# Side-chain edits in a minibinder against a DUF4468 protein

The starting design was a 93-residue minibinder with three helices, set against a DUF4468 domain-containing protein from Prevotellaceae. All structures and binding effects here were computed, and none was measured.

Target sequence: MRLILAVFISFLPIFMHAQSEWEKPKVSDSEVIQEKKAKPNPDAKYLEGAVPEVNGKVEWKLDLDVPGKSANEIYDIMLKFFTELTEGENQLEGSCVTLVNKSEHVVVANVKEWLVFTDKFLSLDRTKFYYTLIAYCSDNKLTVTMNRISYRYEDGRVKNGGYLYKAEEWISDEYAMNRKKTKLYRGSAKFRRKTIDRKDDLFSSIKTAVLK

Starting binder: QDPFTKVYKALLKAHKELEKELPKKERKKLEENEEDFREQYNEIAYEEQKYKNLSKKEEEKFAKKFAKLFAKQAIILEKIEEKNEKRKKKKKK

The binder's helix 2 ran along the target's loop from Met177 to Gly187, while helix 1 touched target Glu169 and Tyr175. Helices 1 and 3 also held the target's hydrophobic N-terminal stretch. Each variant was built on, and compared with, the best design so far, called the current lead.

## Helix 2 and the target's loop

N42F with Q49A made predicted binding much weaker. Binder Asn42 had rested on target Tyr185, while binder Gln49 lay against target Tyr153 and hydrogen-bonded to the Gly187 backbone. Alanine cannot make that side-chain bond, and phenylalanine may have been too bulky, but no reliable pose emerged to check either idea.

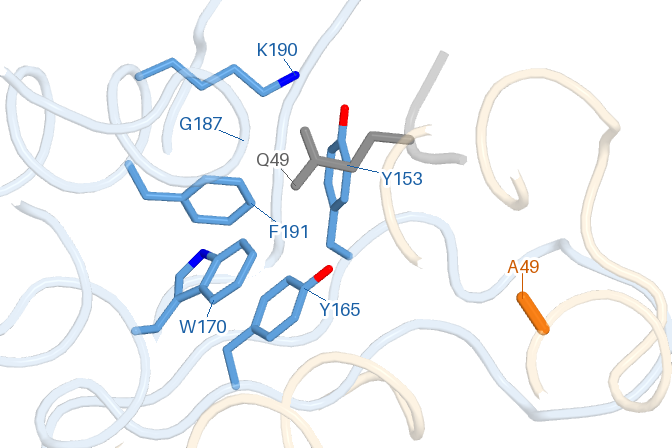
Q49A, overlaid on the earlier pose near target Tyr153, Tyr165 and Gly187, with the old side chain gray, the new one orange and target residues blue. Throughout, dashed lines are the polar contacts of just the one model drawn; the discussion ignores those that don't recur across predictions.

Q49Y with I76Y was predicted to be strongly deleterious. Rigid rings replaced Gln49 and helix 3's Ile76, which had touched target Val27. The placement was uncertain, though both substitutions at position 49 had removed an amide suited to bonding with the target's backbone.

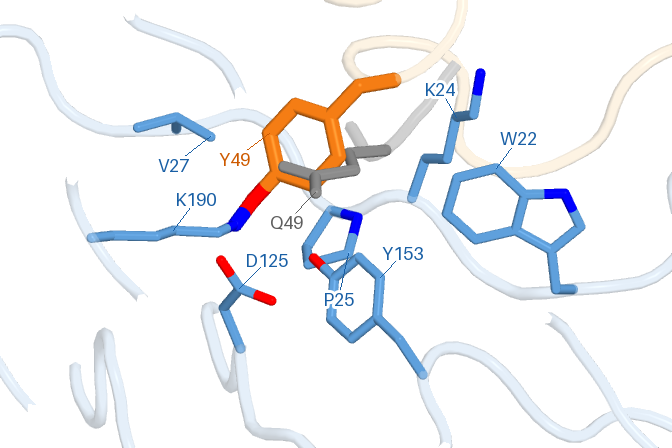
Q49Y, with target residues including Trp22, Tyr153 and Lys190.

The variant carrying E35D, E39Q, E43D and K86E was expected to be a weaker binder. Binder Glu35 had bonded to the backbone of target Arg179, Glu39 had paired with target Lys36 and Lys183, and Glu43 with target Arg186. Binder Lys86 had no lasting contact. Shortening or neutralizing acids could loosen their hold on this basic loop, although the resulting pose was too doubtful to tell.

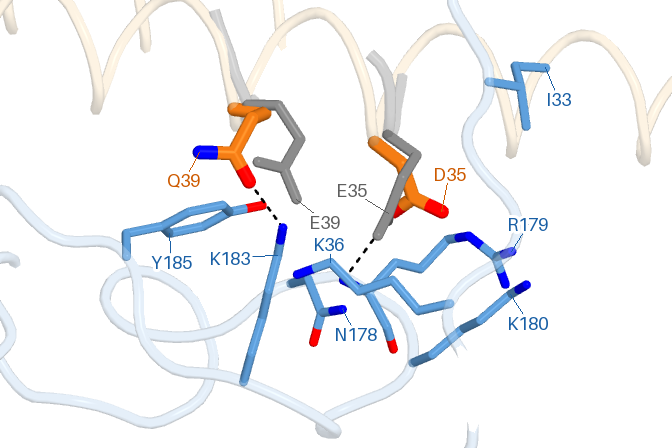
E35D and E39Q, with target Lys36, Arg179 and Lys183.

With V7L, R38I, Y46H and A67W, the modelled interaction got far weaker and had no dependable geometry. Binder Arg38 had formed a salt bridge with target Glu174 and hydrogen bonds to the surrounding backbone and Tyr185, none of which isoleucine can supply. Binder Tyr46 had covered target Arg186 and Gly187, while the other edits added bulk near target Ile14. Any of these could have contributed.

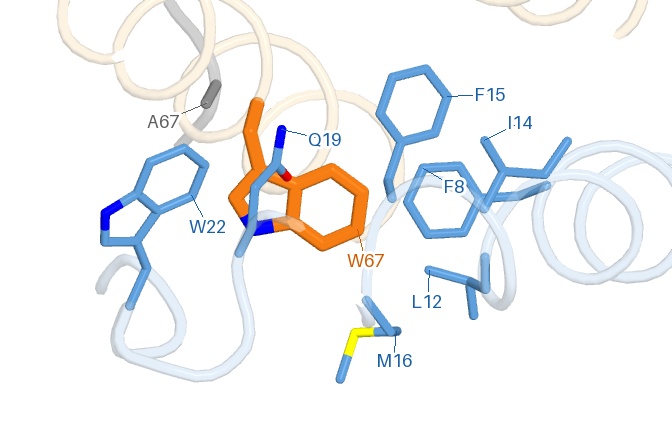
A67W, with target Ile14, Phe15 and Trp22.

## The flanking helices

K9A and K29V together weakened predicted binding. Binder Lys9 had lain against target Tyr175 and paired with Glu169, whereas binder Lys29 had no regular partner. Losing the long side chain at position 9 was a plausible cause, but the complex could not be placed with confidence.

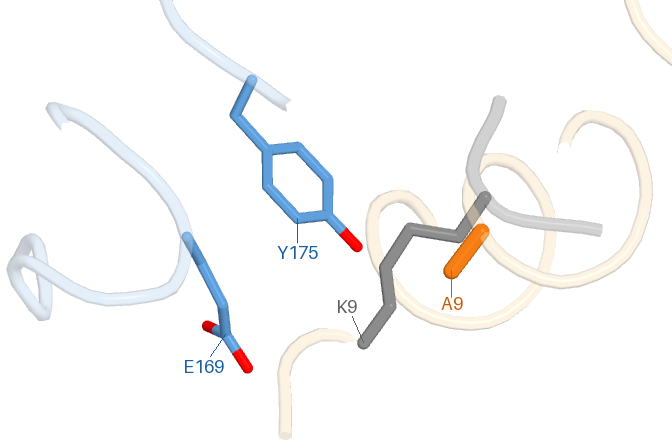
K9A, with target Glu169 and Tyr175.

A much weaker binder was expected from D36K, E39Q, K64R and I75V. Binder Glu39 lost the charge behind its salt bridges, and the previously unengaged position 36 turned positive, perhaps a poor match for the target's lysines. On helix 3, Lys64 had paired with target Glu21, and Ile75 had touched target Lys24 and Val27. No trustworthy pose separated these effects.

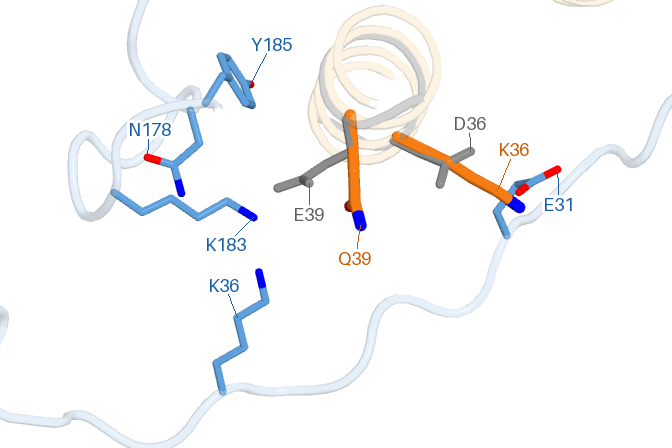
E39Q and D36K, overlaid on the earlier pose near target Lys36, Lys183 and Tyr185.

The combination V7M, K52P, A67T and E82D was predicted to be deleterious. Binder Val7 had nestled against target Ser10, Phe11 and Ile14, and the other positions only grazed the target. Methionine might have fitted poorly, or proline might have constrained the binder's loop, but the uncertain structure left this open.

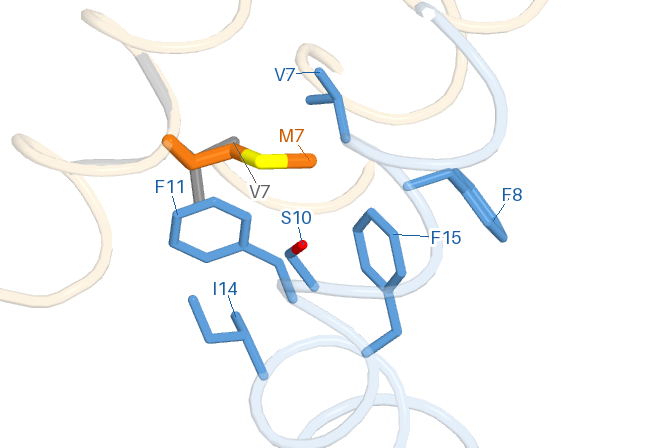
V7M, with target Ser10, Phe11 and Ile14.

## Around target Arg179

E35D with Y51E was predicted to be neutral and was not kept. Binder Asp35 touched target Arg179 but lacked glutamate's backbone hydrogen bond. Binder position 51, previously unengaged, gained a backbone hydrogen bond with target Arg157, while binder Arg38 lost its bond to target Met177. Gains and losses may have cancelled, and the shorter acid was tolerated in this setting.

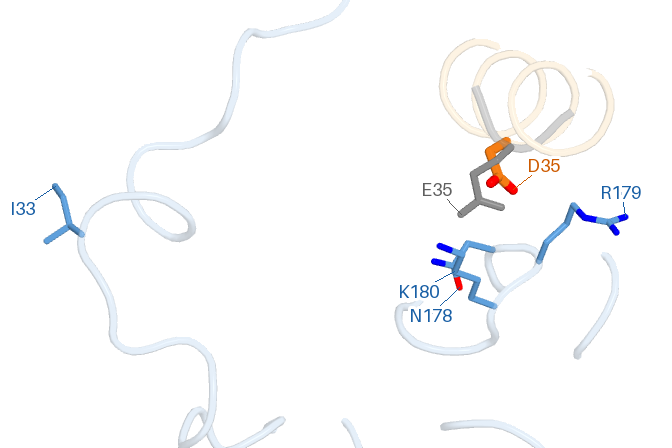
E35D, with target Asn178, Arg179 and Lys180.

Predicted binding was weaker with E35Q, L54D, A63Q and E81D. Position 35 lost its charge beside the basic loop, and an acid replaced binder Leu54, which had brushed target Arg157 and Tyr163. Binder Ala63 had touched target His17, and binder Glu81 had bonded to the backbone of target Met1. No clear pose identified the costly edit.

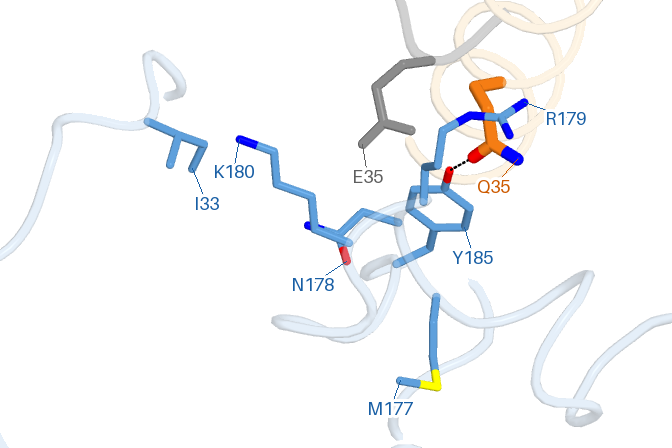
E35Q, with target Asn178, Arg179 and Tyr185.

E35R with K79Y made the modelled interaction much weaker, leaving the binder's position uncertain. Binder Lys79 had only skimmed target Val27 and Asp29. Repulsion between the new Arg35 and target Arg179 seemed the likelier explanation, consistent with the earlier tolerance of aspartate.

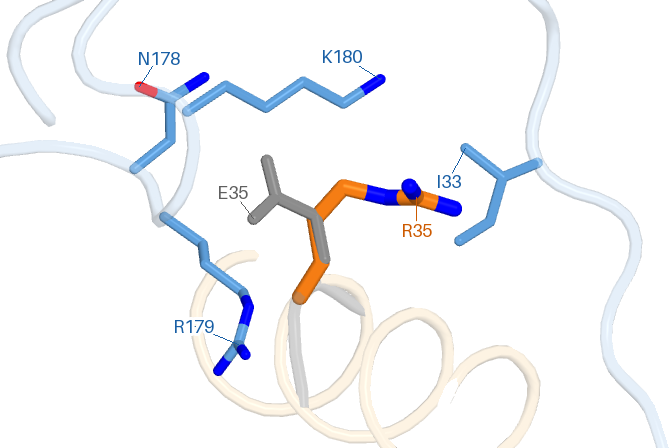
E35R, overlaid on the earlier pose near target Asn178, Arg179 and Lys180.

## The N-terminal stretch and Tyr175

L30A with A71V was predicted to be beneficial, and this variant became the current lead. Binder position 30 stayed clear of the target. The pose shifted, and binder Val71 met target Ile14, whereas alanine had touched target Trp22 and Pro25. Valine offers more nonpolar surface, but binder Phe4 and Val7 lost contacts with the same hydrophobic stretch, so the contacts did not fully explain the gain.

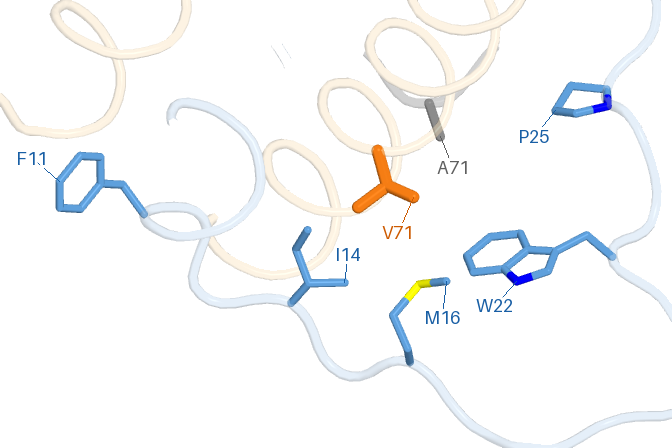
A71V, with target Ile14, Trp22 and Pro25.

Adding D2Q and T5F strengthened the modelled interaction, and both were carried forward. Binder Thr5 had only grazed target Glu169, but Phe5 lay against both Glu169 and Tyr175. Position 2 had no persistent contact before or after. As the pose moved, binder Tyr8 left target Tyr175 and binder Lys9 lost its salt bridge. The new ring's broad surface probably outweighed those losses.

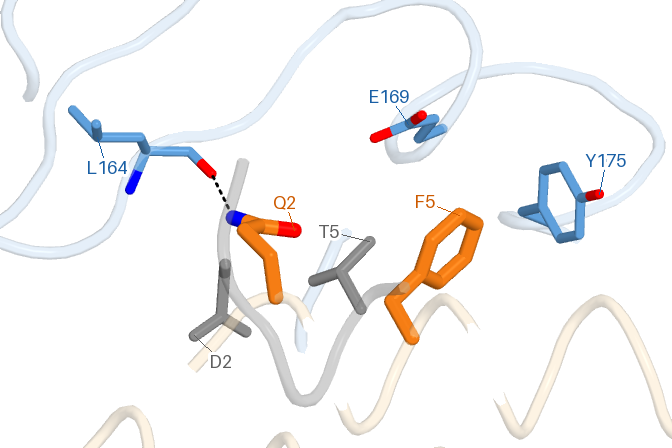
T5F and D2Q, with target Leu164, Glu169 and Tyr175.

F5N with E60A was expected to give a far weaker binder. Binder Asn5 scarcely reached target Glu169 and no longer met Tyr175, while position 60 remained unengaged. In the altered pose, binder Lys9 regained its salt bridge and touched target Tyr175, evidently without compensating. This supported a preference for a large nonpolar side chain at position 5, though that position was never edited alone.

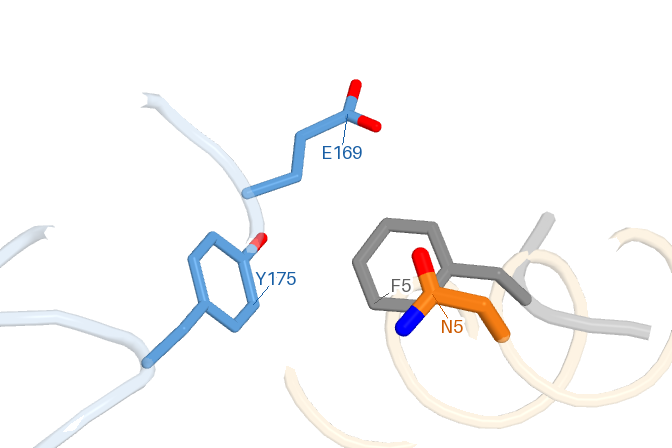
F5N, with target Glu169 and Tyr175.

L11A and D36Y left predicted binding essentially unchanged, so the current lead stayed. Binder position 11 gave up its packing on target Val7 and only brushed Phe8, while binder Tyr36 settled against target Lys24, where aspartate had merely grazed Val27. The pose moved, restoring binder Lys9's salt bridge but breaking the one between binder Glu19 and target Arg179. These exchanges appeared to balance.

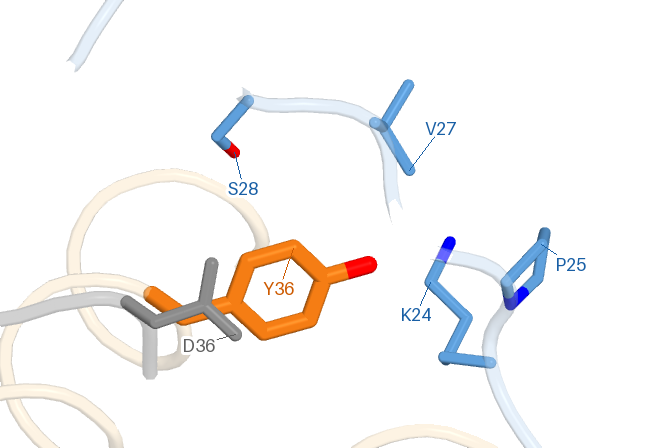
D36Y, with target Lys24, Pro25 and Val27.

## Contacts from Trp170 to Tyr185

E35Q, N42L, F70W and K72Y were together predicted to be strongly deleterious, with no reliable pose. The edits again neutralized binder Glu35 and put a nonpolar side chain in place of Asn42, beside target Tyr185. Binder Phe70 had touched target Phe11, and binder Lys72 had skimmed target Trp22 and Glu23. The recurring helix 2 changes were suspects, but the larger rings could also have interfered.

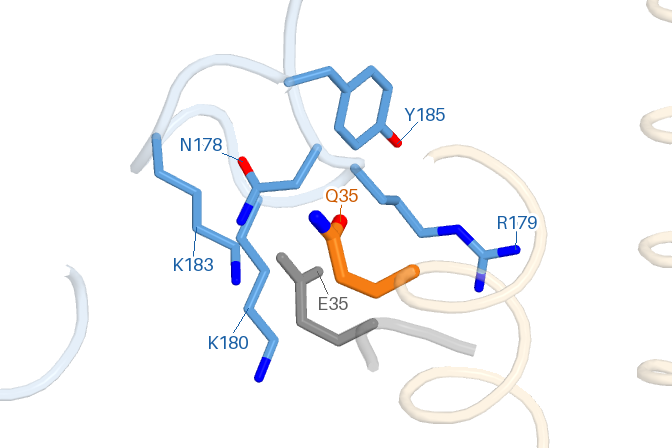
E35Q, with target Arg179, Lys183 and Tyr185.

The modelled interaction got weaker with L12V and A67G. Binder Leu12 had rested on target Tyr175, which the shorter valine hardly reached. Binder Gly67 came only marginally near target Ile14, and glycine tends to destabilize helices. The shifted pose added polar contacts, including a salt bridge from binder Lys16 to target Glu174, but lost binder Gln49's hydrogen bond to target Tyr165. Poorer cover of Tyr175 may have contributed.

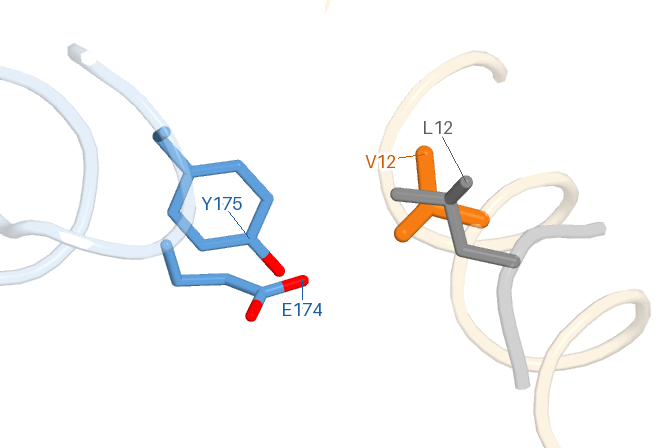
L12V, with target Glu174 and Tyr175.

With E17D, A45M, K68S and F70K, predicted binding was stronger, and the variant became the current lead. Binder Met45 reached target Trp170, which alanine had not, and methionine's flexible nonpolar chain suits an aromatic face. Binder position 70 let go of target Phe11, position 17 lost its faint touch on target Leu3, and position 68 remained free.

The pose also shifted. Binder Tyr8 returned to target Tyr175, binder Lys16 paired with target Glu174, and binder Arg38 lay against target Arg179, which lost its salt bridges to binder Glu19 and Glu34. Met45 was an attractive explanation, but its effect was not isolated.

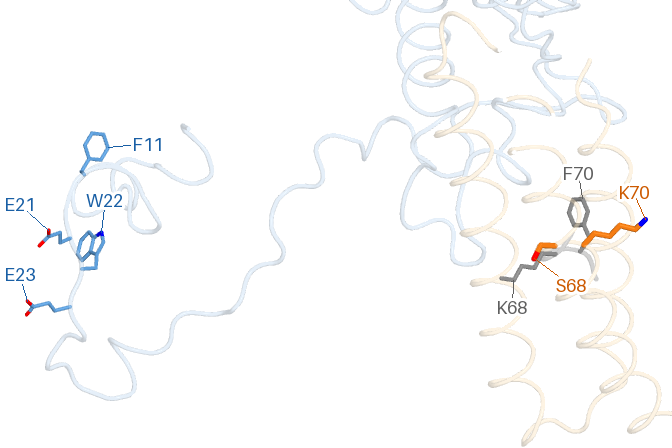
K68S and F70K, with target Phe11, Glu21, Trp22 and Glu23.

## The resulting interface

That variant was the best overall, carrying D2Q, T5F, E17D, L30A, A45M, K68S, F70K and A71V. It was expected to be a much stronger binder than the starting design, and its interface was modelled with confidence.

Final binder: QQPFFKVYKALLKAHKDLEKELPKKERKKAEENEEDFREQYNEIMYEEQKYKNLSKKEEEKFAKKFASLKVKQAIILEKIEEKNEKRKKKKKK

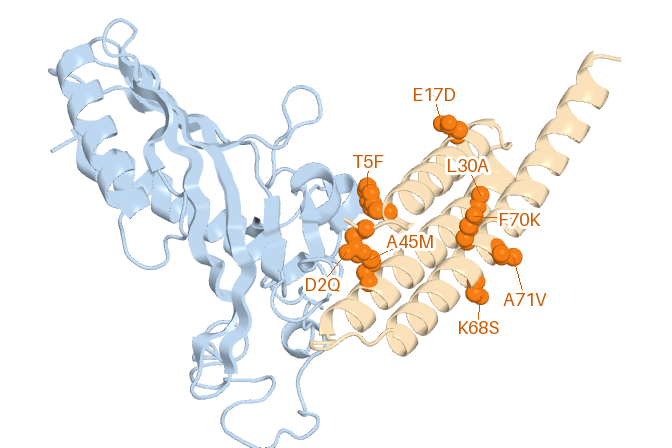
The whole final complex, with the target pale blue, the binder pale orange and the side chains that differ from the start shown as orange spheres.

The predictions favored an interface carried by helices 1 and 2 on the target's surface from Tyr153 to Gly187. Neither helix 3 nor the target's N-terminal stretch made steady contacts in the end. On helix 1, they favored broad side chains around target Tyr175, namely Phe5, Tyr8 and the long chain of Lys9, with Lys16 opposite target Glu174.

On helix 2, they favored acids at 31, 35, 39 and 43 along the basic loop holding target Arg179, Lys183 and Arg186. Binder Arg38 supplied a positive partner for target Glu174, despite lying near target Lys181. Further along, the preferred design had a small amide at 42 against target Tyr185, methionine at 45 on Trp170, tyrosine at 46 over Arg186 and Gly187, Glu48 against Tyr163, and glutamine at 49 bonding to Tyr165 and Gly187.

Because edits came in groups, each preference is an inference. The predictions argued against shrinking binder positions 5, 9 or 12, removing the negative charge at 35 or 39, making 38 or 42 hydrophobic, and replacing Gln49.